# Designing a helical binder against a charged, mixed-polarity surface

This site poses a problem of mixed chemistry. Greasy patches lie beside arginines, acids and polar strand residues, so a binder must bury nonpolar side chains while finding partners for charges and hydrogen-bonding groups. A side chain that suits one patch may be a poor neighbor for the next.

The target is a bacterial alkyl hydroperoxide reductase subunit C/thiol specific antioxidant domain-containing protein. The binder is a 66-residue, three-helix miniprotein. Every structure and every effect described here is computed by a structure prediction model, and no experiment has confirmed any of them.

Target sequence: MIGRQRRAGPIGSTATLVASLFVMAGTWGCAHAQQGGQPGVQEDQSLPPAGYGTLRQEDVSLQLRAPSVQIQIVPLHEGVIRLLATDTYTSLHRLVESRRSEIDDAASRWGTREPRVFMVTFFGLEPEARFTPDELVIASQSRLFRPLAIIPLSPLWNNQQLNQRETARALYVFDDGIRLLDPFTVEYVTVRTTAWEQILRVLERERTSVLARASAERNP

Starting binder sequence: MADKDELFLQFQSVWDMYKKDEYGVSSDLIREIFEFFLERAAGLSDDEITDKVMFEAIEEFFEERR

Computed backbone of the complex, before any changes:
């Protein structure tokens, strides 16, 4: 019986690490006020240059697995898709532009200036799998966002039913309150994913590489 | 026929979801497989171009390269 020690693990120390994060906003604000006219990090800075990305579509995709369907969600914001390999970027860019009037109409109807557009694909995992388009929602900044519009891309979309290995795709238009540079959650009925947090790190690394590649091309 | 860019994106999603792990090859081949699919689909109407046709094209592509 002797020779096994129980450790009351120091799991309480986790709270100490988290507490440090609450001071960040105040410190940032003070530093900015002192600098005045030197905004070192601009939120409107700056789309990465197109044509230098190497990511695959799956590298920027969120996945949700429900009992009868799987769902792929791809953000189509230029700050994301310019980090993809050029042929995939070009196709996604053209897809958005081909539906620009429908996207802008939805945005205007709801008073949104910079709508967040996502390509959403449902995949059938079994015969007669039903899906419910309106149940795909996004939680961002403690707010729940429902799609403002859904623009079908597939003939099967309006059936809301797929056989195994069938797909249906649409563009989902959301309000610009969703912050793509922050973690968000995608939810469908009872399933959810927070994997965007991990994808953000991939995007930040690729953005740095894209900027370096573009700079190297200018200064060979 | 549906726009070629939309077909490519659909084809890529079919590959990523259903076929990538089965054949285990890099996505660099996906454009070549897509062009093979387009040749096989050339005489088909939009209603005849289905996910099944895409699956069959992927399978045929690899069967010929065995």
């Amino acid at each position: 019986m002797i020779g096994r020690q129980r450790r009351a693990g120091p799991i309480g120390s986790t709270a100490t690490l988290v507490a440090s994060l609450f001071v960040m906003a105040g410190t940032w604000g003070c530093a900015h006020a002192q600098q005045g006219g030197q905004p070192g990090v601009q939120e409107d800075q700056s789309l990465p240059p197109a044509g230098y990305g190497t990511l695959r579509q799956e590298d920027v995709s969120l996945q949700l697995r429900a009992p009868s369907v799987q769902i792929q969600i791809v953000p189509l914001h230029e700050g994301v898709i310019r980090l993809l390999a050029t042929d995939t970027y070009t196709s996604l860019h053209r897809l958005v532009e081909s539906r620009r009037s429908e996207i802008d109409d939805a945005a205007s109807r709801w008073g949104t200036r910079e709508p967040r557009v996502f390509m959403v694909t449902f995949f059938g995992l079994e015969p007669e799998a039903r899906f419910t388009p309106d149940e795909l929602v996004i939680a961002s900044q403690s707010r729940l966002f429902r799609p403002l519009a859904i623009i079908p891309l597939s003939p099967l979309w309006n059936n809301q039913q797929l056989n195994q290995r069938e797909t249906a795709r649409a563009l989902y238009v959301f309000d610009d309150g969703i912050r793509l540079l922050d973690p968000f959650t995608v939810e469908y009925v009872t399933v959810r994913t927070t994997a965007w947090e991990q994808i953000l790190r991939v995007l930040e690394r690729e953005r740095t590489s894209v900027l370096a590649r573009a700079s190297a091309e200018r200064n060979p | 026929m549906a726009d070629k860019d939309e077909l490519f994106l659909q084809f890529q999603s079919v590959w990523d979801m259903y076929k990538k792990d089965e054949y285990g090859v890099s996505s660099d081949l996906i454009r070549e497989i897509f062009e093979f699919f387009l040749e096989r689909a050339a005489g088909l109407s939009d209603d005849e171009i289905t996910d099944k046709v895409m699956f069959e094209a992927i399978e045929e592509f690899f069967e010929e390269r065995r």

On the target, Ser91, Leu92, Arg94, Leu95 and Arg99 lie on helices, while Gln70, Gln72, Thr121, Phe123, Arg165 and Thr167 lie on strands. Binder helix 1 supplies most of the interface, and helix 3 adds Asp51 and Phe55. Each mutant below is compared with the baseline, meaning the best design so far.

## Leu9→Asn with Phe55→Met

In the baseline, binder Leu9 on helix 1 nestles against target Ser91, Leu92 and Leu95. Binder Phe55 on helix 3 rests on target Arg165. This mutant replaces both.

Leu9→Asn with Phe55→Met vs. the baseline: predicted far weaker. The baseline stays as it was. The model settles on no reliable placement for the mutant, so its new contacts cannot be read. A likely contributor is polar Asn facing a leucine-rich patch, but the pair does not separate the two effects.

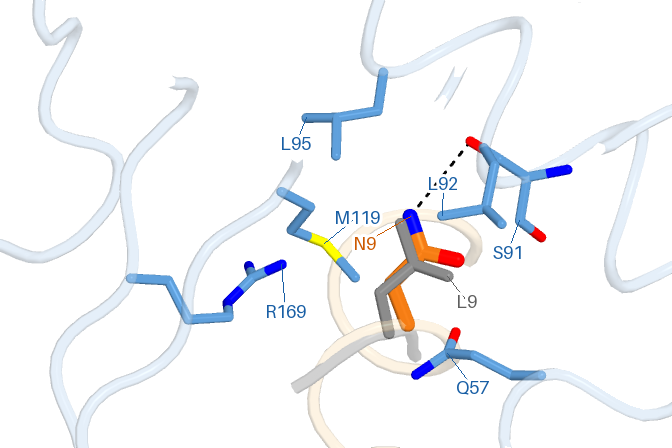
Leu9→Asn near target Ser91, Leu92 and Leu95; the old side chain is gray, the new one orange and the target's residues blue. Only one of the repeated predictions is pictured each time, with dashes for its possible hydrogen bonds; the text counts only contacts that most of the models share.

## Phe8→Tyr with Val14→Ala

Both positions are on helix 1. Binder Phe8 makes light contact with target Asp87, Thr88 and Ser91, and binder Val14 grazes target Thr167. The first replacement adds a hydroxyl to the ring; the second trims a nonpolar side chain.

Predicted affinity class for Phe8→Tyr with Val14→Ala: compromised. The baseline is kept. The modelled pose is too uncertain to show what either new residue touches. The added polarity or the lost bulk could be responsible, and this mutant cannot say which.

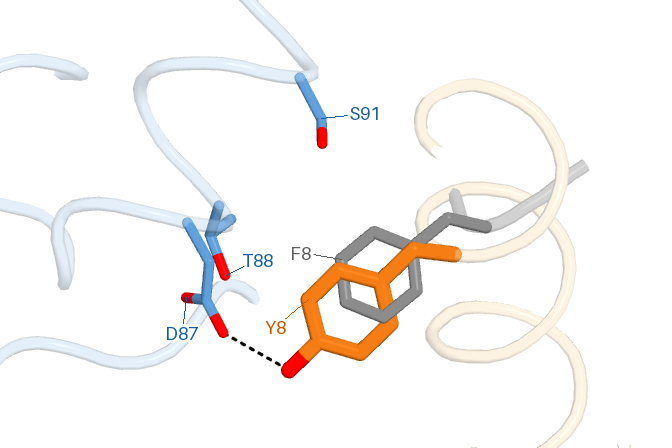
Phe8→Tyr near target Asp87, Thr88 and Ser91.

## Gln12→Arg, Lys19→Gln and Asp51→Gln

Binder Gln12, on helix 1, lies against target Gln57 and hydrogen-bonds to Thr88. Lys19, in the following loop, sits near target Arg165, which carries the same charge. Asp51, on helix 3, contacts target Glu166 and Thr167 and hydrogen-bonds to Thr167's side chain and backbone.

If the binder takes on these three replacements together, its engagement with the target will likely be severely impaired. None is carried forward. No dependable new contacts emerge. Gln at position 51 is still polar but gives up the acid's charge, which may matter, though the blame could equally lie with either of the others.

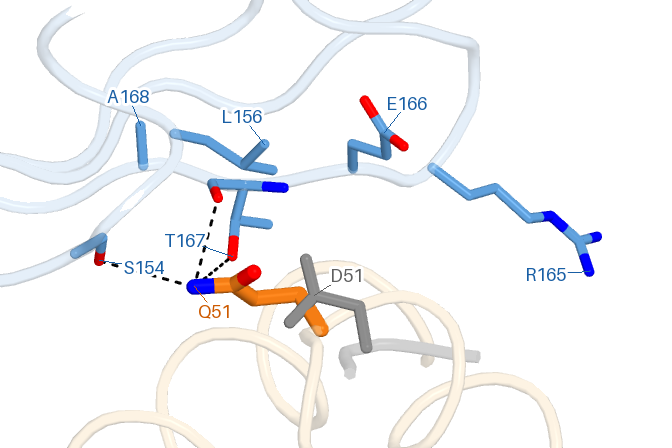
Asp51→Gln near target Arg165, Glu166 and Thr167.

## Ile30→Met

Binder Ile30 is on helix 2 and has no steady contact with the target. The replacement exchanges one nonpolar side chain for a more flexible one.

Ile30→Met vs. the baseline: predicted far stronger. Met30 becomes part of the baseline. It has no steady target contact either, but the interface shifts elsewhere. Binder Lys19 now forms a salt bridge with target Glu58, taking over from Lys20, and Glu59 forms one with Arg165. Val25 settles against Arg56, while Glu6 leaves Leu95. The effect appears to be indirect, and the contacts do not explain its size.

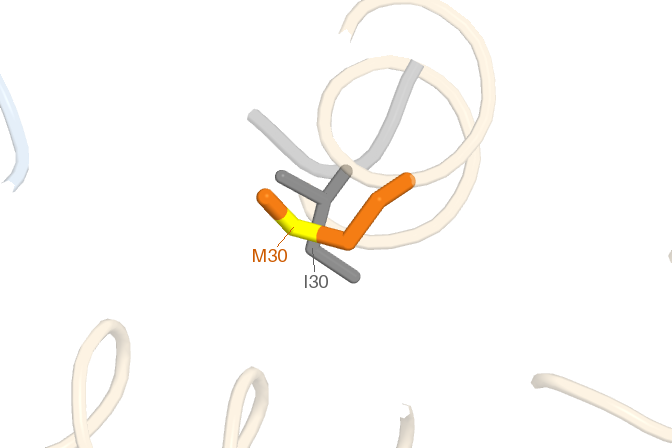
Ile30→Met on binder helix 2, with no target residue close enough to be drawn.

## Phe8→Met

Position 8 returns, this time alone. In the current baseline, binder Phe8 rests on target Asp87. Met is also nonpolar but has no ring.

Predicted affinity class for Phe8→Met: severely compromised. Phe8 stays. The mutant's pose is not trustworthy enough to list contacts. Because this is a single replacement, the loss belongs to position 8, and the missing aromatic ring is a reasonable suspect.

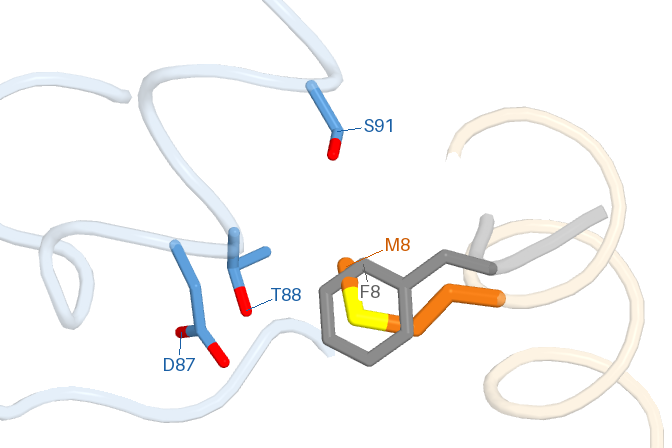
Phe8→Met near target Asp87, Thr88 and Ser91.

## Gln10→His with Met17→Leu

Both residues are on helix 1. Binder Gln10 only skims target Thr167 and Arg169. Met17 lies against target Gln70, Gln72 and Phe123.

If the binder takes on Gln10→His with Met17→Leu, its engagement with the target will likely be enhanced. Both replacements join the baseline. His10 hydrogen-bonds to Thr167 and rests on Arg169, while Leu17 keeps its neighbors and adds Thr121. Glu6 also regains Leu95, and Ser13 reaches Thr121. His can offer both polarity and a flat ring here, which may help, but the gain belongs to the pair.

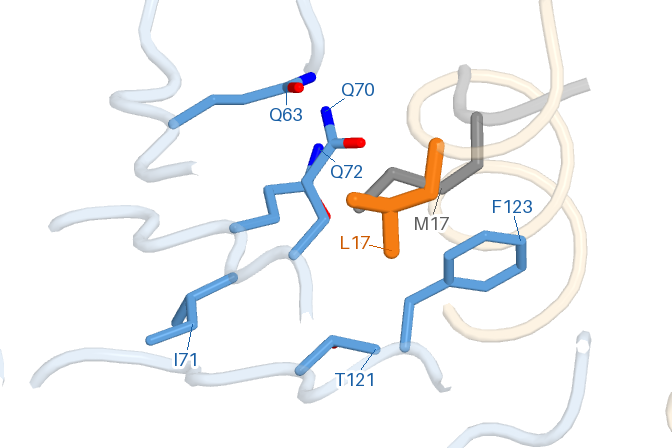
Met17→Leu near target Gln70, Gln72, Thr121 and Phe123.

## Trp15→Phe, Ser26→Thr and Phe61→Tyr

Binder Trp15 is on helix 1, Ser26 in the loop before helix 2, and Phe61 on helix 3. None has a steady target contact in the baseline.

Trp15→Phe, Ser26→Thr and Phe61→Tyr vs. the baseline: predicted stronger. All three are carried forward. Phe15 and Thr26 now brush target Arg56, while Tyr61 remains out of contact. Nearby, binder Asp16 gains a salt bridge with Arg56 and gives up a backbone hydrogen bond to Gln63. That new charge pairing may account for part of the gain, but no single replacement can be credited.

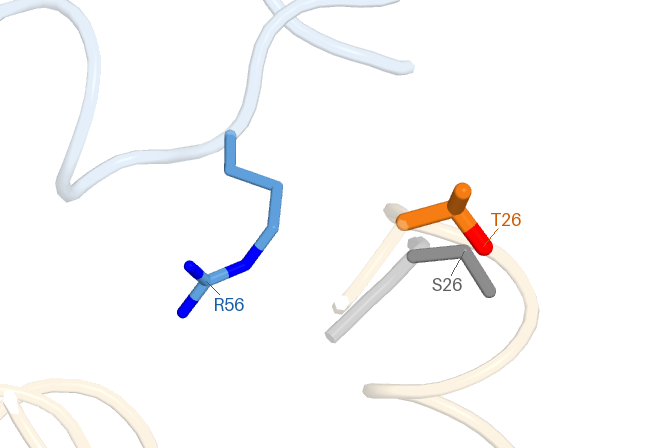
Ser26→Thr near target Arg56.

## Val25→Ile, Ser27→Ala and Asp28→Glu

These positions span the loop and the start of helix 2. Binder Val25 rests on target Arg56, Ser27 lightly meets Thr54, Arg56 and Ala85, and Asp28 has no steady target contact.

Predicted affinity class for Val25→Ile, Ser27→Ala and Asp28→Glu: unaltered. The baseline keeps its original residues. Ile25 and Ala27 touch the same target residues as before, and Glu28 remains out of contact. The replacements are conservative in size or charge, which fits the flat result.

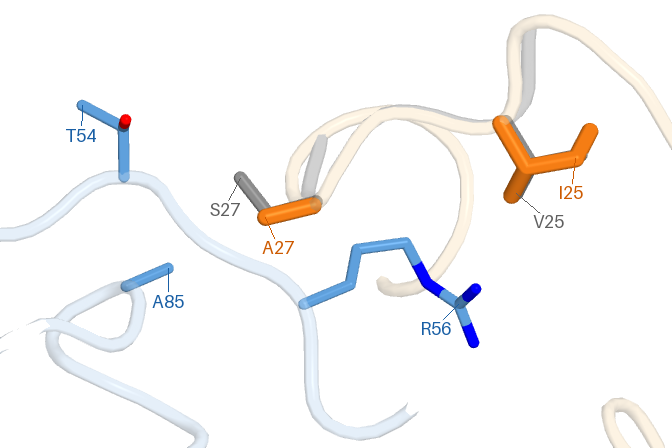
Val25→Ile and Ser27→Ala near target Thr54, Arg56 and Ala85.

## Thr26→Val

Binder Thr26, in the loop, lightly touches target Arg56. Val is similar in size but has no hydroxyl.

If the binder takes on Thr26→Val, its engagement with the target will likely be severely impaired. Thr26 stays. Val26 has no steady target contact, and Asp16 loses its salt bridge with Arg56. Some contacts appear in exchange: Ser27 meets Arg56 and hydrogen-bonds to Glu58, and Glu59 pairs with Arg165. These evidently do not compensate. The lost hydroxyl is the plainest chemical difference, though so light a contact hardly explains so large an effect.

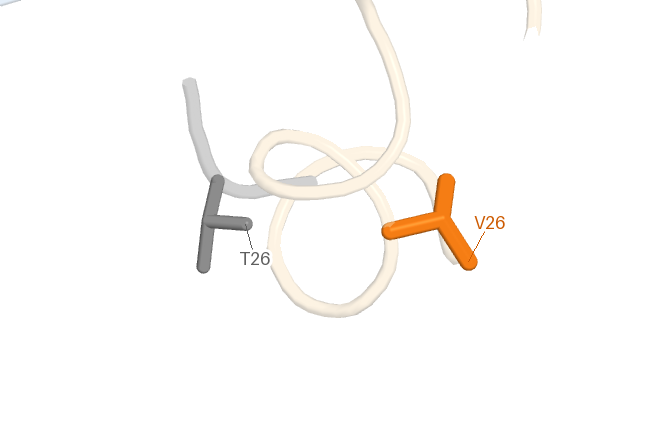
Thr26→Val, with the old binder laid onto the new pose and no target residue close enough to be drawn.

## His10→Tyr, Asp16→Tyr and Met30→Val

Binder His10 hydrogen-bonds to target Thr167 and rests on Arg169. Asp16, also on helix 1, forms a salt bridge with Arg56, hydrogen-bonds to Gln72 and lies against Glu58 despite the like charge. Met30, on helix 2, grazes Arg56.

His10→Tyr, Asp16→Tyr and Met30→Val vs. the baseline: predicted far weaker. None is adopted. Tyr10 keeps the old contacts and also leans on Thr167. Tyr16 lies against Glu58 and Gln63 but loses the salt bridge, and Val30 has no steady contact. Neutral Tyr cannot replace the charge of Asp16, a likely part of the loss, although the three changes remain entangled.

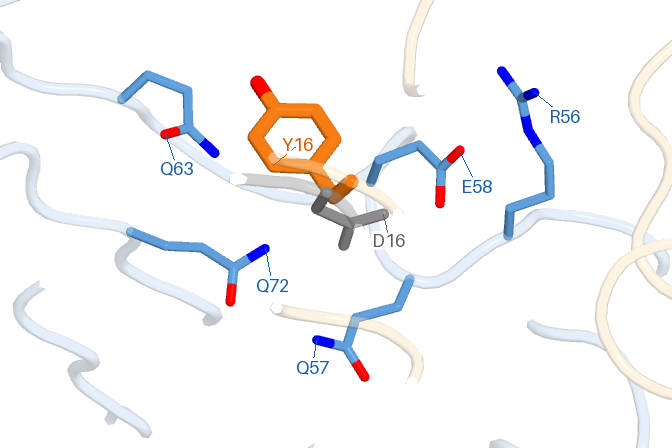
Asp16→Tyr near target Arg56, Glu58, Gln63 and Gln72.

## Ser13→Val, Tyr18→Trp and Lys20→Arg

On helix 1, binder Ser13 hydrogen-bonds to target Gln57 and Gln72 and touches Thr121, while Tyr18 lies against Phe123 and Arg165. Lys20, in the loop, lightly meets Glu58, Gln63 and Gln70.

Predicted affinity class for Ser13→Val, Tyr18→Trp and Lys20→Arg: severely compromised. The baseline is unchanged. The model gives no firm position from which to read new contacts. Val's side chain cannot make the hydrogen bonds of Ser13, a plausible contributor, but the group does not isolate it.

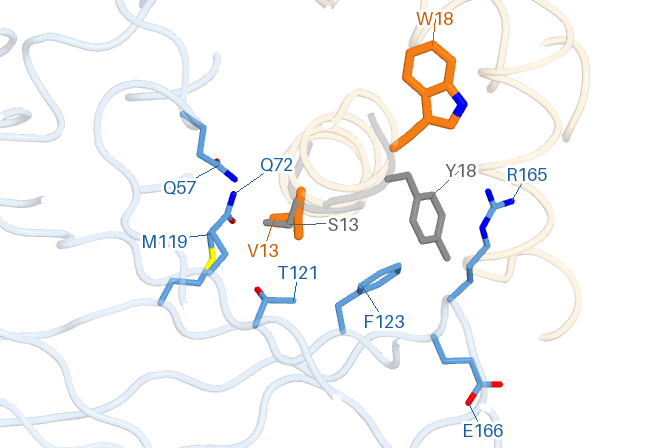
Ser13→Val and Tyr18→Trp near target Gln57, Gln72, Phe123 and Arg165.

## Asp16→Gly

Here position 16 changes alone. Binder Asp16 still has its salt bridge with target Arg56, its hydrogen bond to Gln72 and its contact with Glu58. Gly removes the side chain altogether.

If the binder takes on Asp16→Gly, its engagement with the target will likely be impaired. Asp16 stays. The backbone of Gly16 hydrogen-bonds to Gln63, and that of Val25 to Arg56, but the acid's own contacts are gone. The loss of its charge probably outweighs these gains.

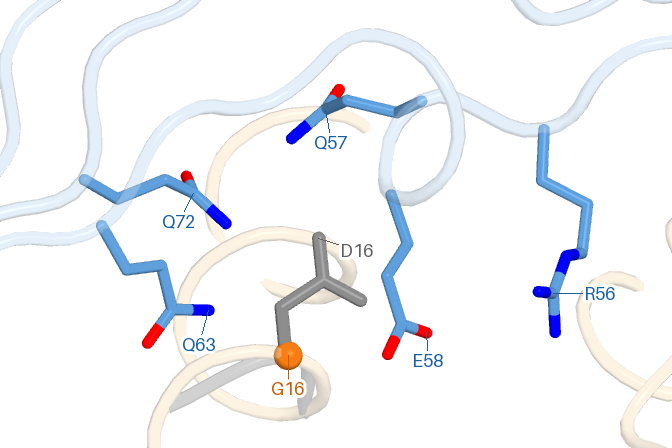
Asp16→Gly near target Arg56, Glu58, Gln63 and Gln72.

## Glu6→Asp

Binder Glu6, on helix 1, lies against target Leu95 and forms a salt bridge with Arg99. Asp carries the same charge on a shorter side chain.

Glu6→Asp vs. the baseline: predicted equivalent. Glu6 is retained. Asp6 leaves Leu95 and Arg99 and forms a salt bridge with Arg169 instead. Keeping an acid among several arginines may explain why so little changes.

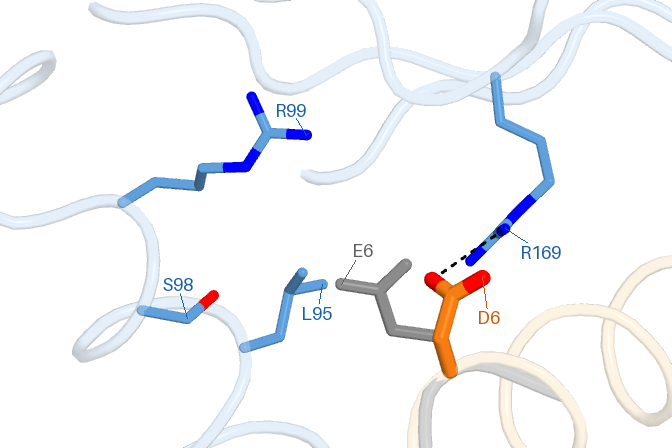
Glu6→Asp near target Leu95, Arg99 and Arg169.

## Glu6→Arg, Leu9→Glu and Leu17→Ile

All three positions are on helix 1. Binder Glu6 pairs with target Arg99 and touches Leu95. Leu9 lies against Ser91, Leu92 and Leu95, and Leu17 against Gln70, Gln72, Thr121 and Phe123.

Predicted affinity class for Glu6→Arg, Leu9→Glu and Leu17→Ile: severely compromised. All three are set aside. No reliable pose shows where the new side chains go. Arg6 would bring positive charge toward arginines, and Glu9 would bring charge to a leucine patch. Either could hurt, and their shares are unknown.

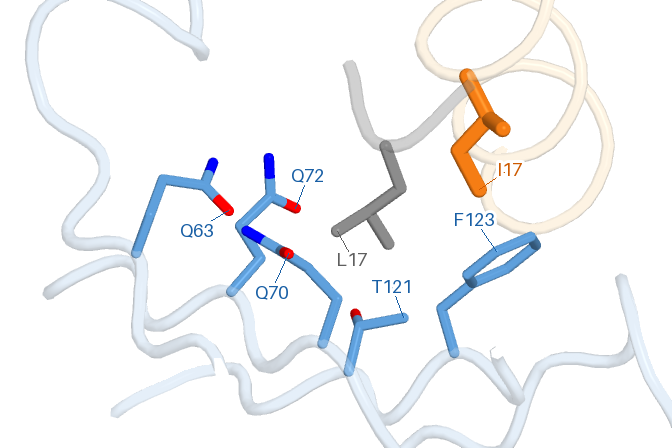
Leu17→Ile near target Gln70, Gln72, Thr121 and Phe123.

## Val25→Ile with Ser27→Ala

This mutant repeats two earlier replacements without the change at position 28. Binder Val25 rests on target Arg56, and Ser27 lightly touches Thr54, Arg56 and Ala85.

If the binder takes on Val25→Ile with Ser27→Ala, its engagement with the target will likely be preserved. The baseline is not updated. Ile25 stays on Arg56, and Ala27 keeps its light contacts while adding Leu55. With the surroundings nearly unchanged, a flat result is unsurprising.

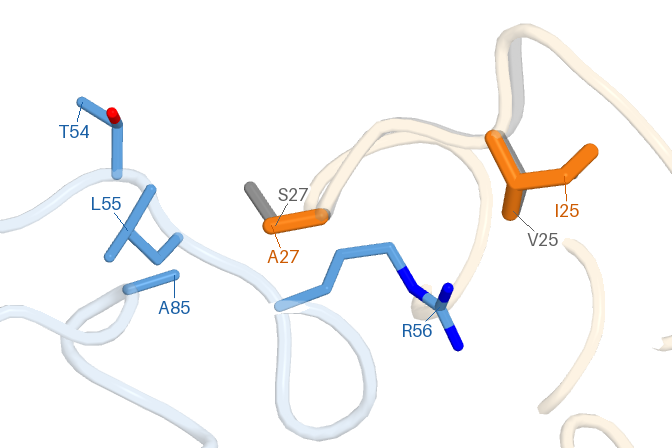
Val25→Ile and Ser27→Ala near target Thr54, Leu55, Arg56 and Ala85.

## Tyr18→Ile

Binder Tyr18, near the end of helix 1, lies against target Phe123 and Arg165. Ile is nonpolar but has neither ring nor hydroxyl.

Tyr18→Ile vs. the baseline: predicted equivalent. Tyr18 stays. Ile18 keeps Phe123 and loses Arg165. Nonpolar contact with Phe123 may be enough at this position.

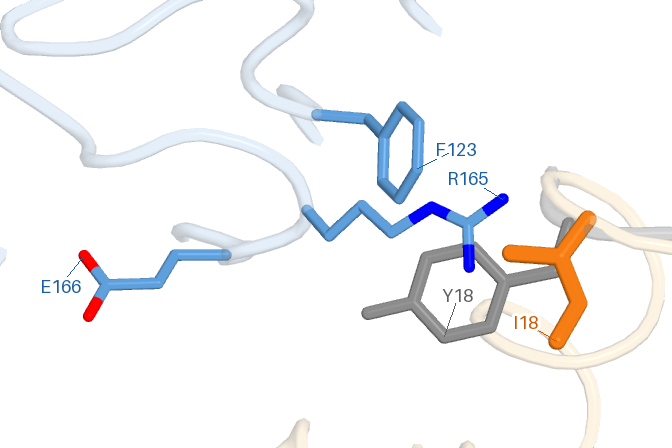
Tyr18→Ile near target Phe123 and Arg165.

## The best design

The best design carries Gln10→His, Trp15→Phe, Met17→Leu, Ser26→Thr, Ile30→Met and Phe61→Tyr. It is predicted to be far stronger than the starting binder, with a confidently modelled interface.

Final binder sequence: MADKDELFLHFQSVFDLYKKDEYGVTSDLMREIFEFFLERAAGLSDDEITDKVMFEAIEEYFEERR

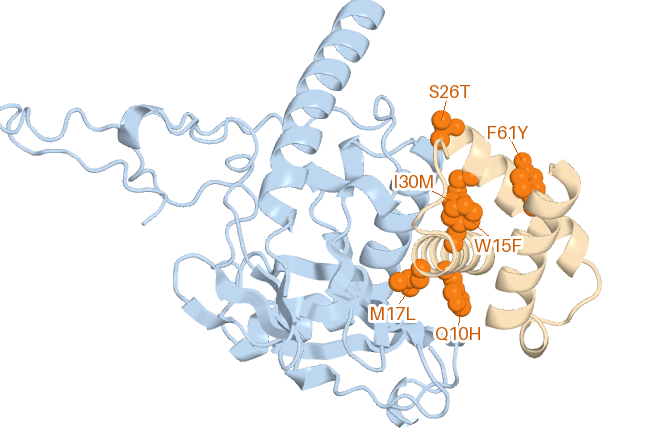
The whole final complex, with the target in pale blue, the binder in pale orange and the side chains that differ from the start as orange spheres.

## What this target wants from a binder

The predictions favor a first helix that alternates greasy and polar roles. Position 8 wants Phe: Met alone is far weaker, and Tyr appears only in a weaker pair. Position 9 appears to want a nonpolar residue such as Leu against target Leu92 and Leu95, since Asn and Glu both occur in much weaker groups. Leu17 suits the patch around Thr121 and Phe123, though its gain came alongside His10, which meets Thr167 and Arg169.

Acids belong near the target's arginines. Position 6 accepts Glu or Asp, while Arg appears only in a losing group. Position 16 wants Asp to pair with Arg56, and removing its side chain alone is costly. Asp51, facing Thr167, is probably worth keeping, as are the hydrogen-bonding side chains of Gln12 and Ser13, but these were tested only within groups.

Position 26 favors Thr over Val, and position 30 favors Met over Ile even without steady contact, a reminder that residues outside the interface can matter. Positions 18, 25 and 27 offer more freedom, at least for the Ile and Ala replacements tried there. Above all, the predictions advise against putting polar or charged groups on the leucine patch, adding positive charge beside the arginines, or giving up the acid that meets Arg56.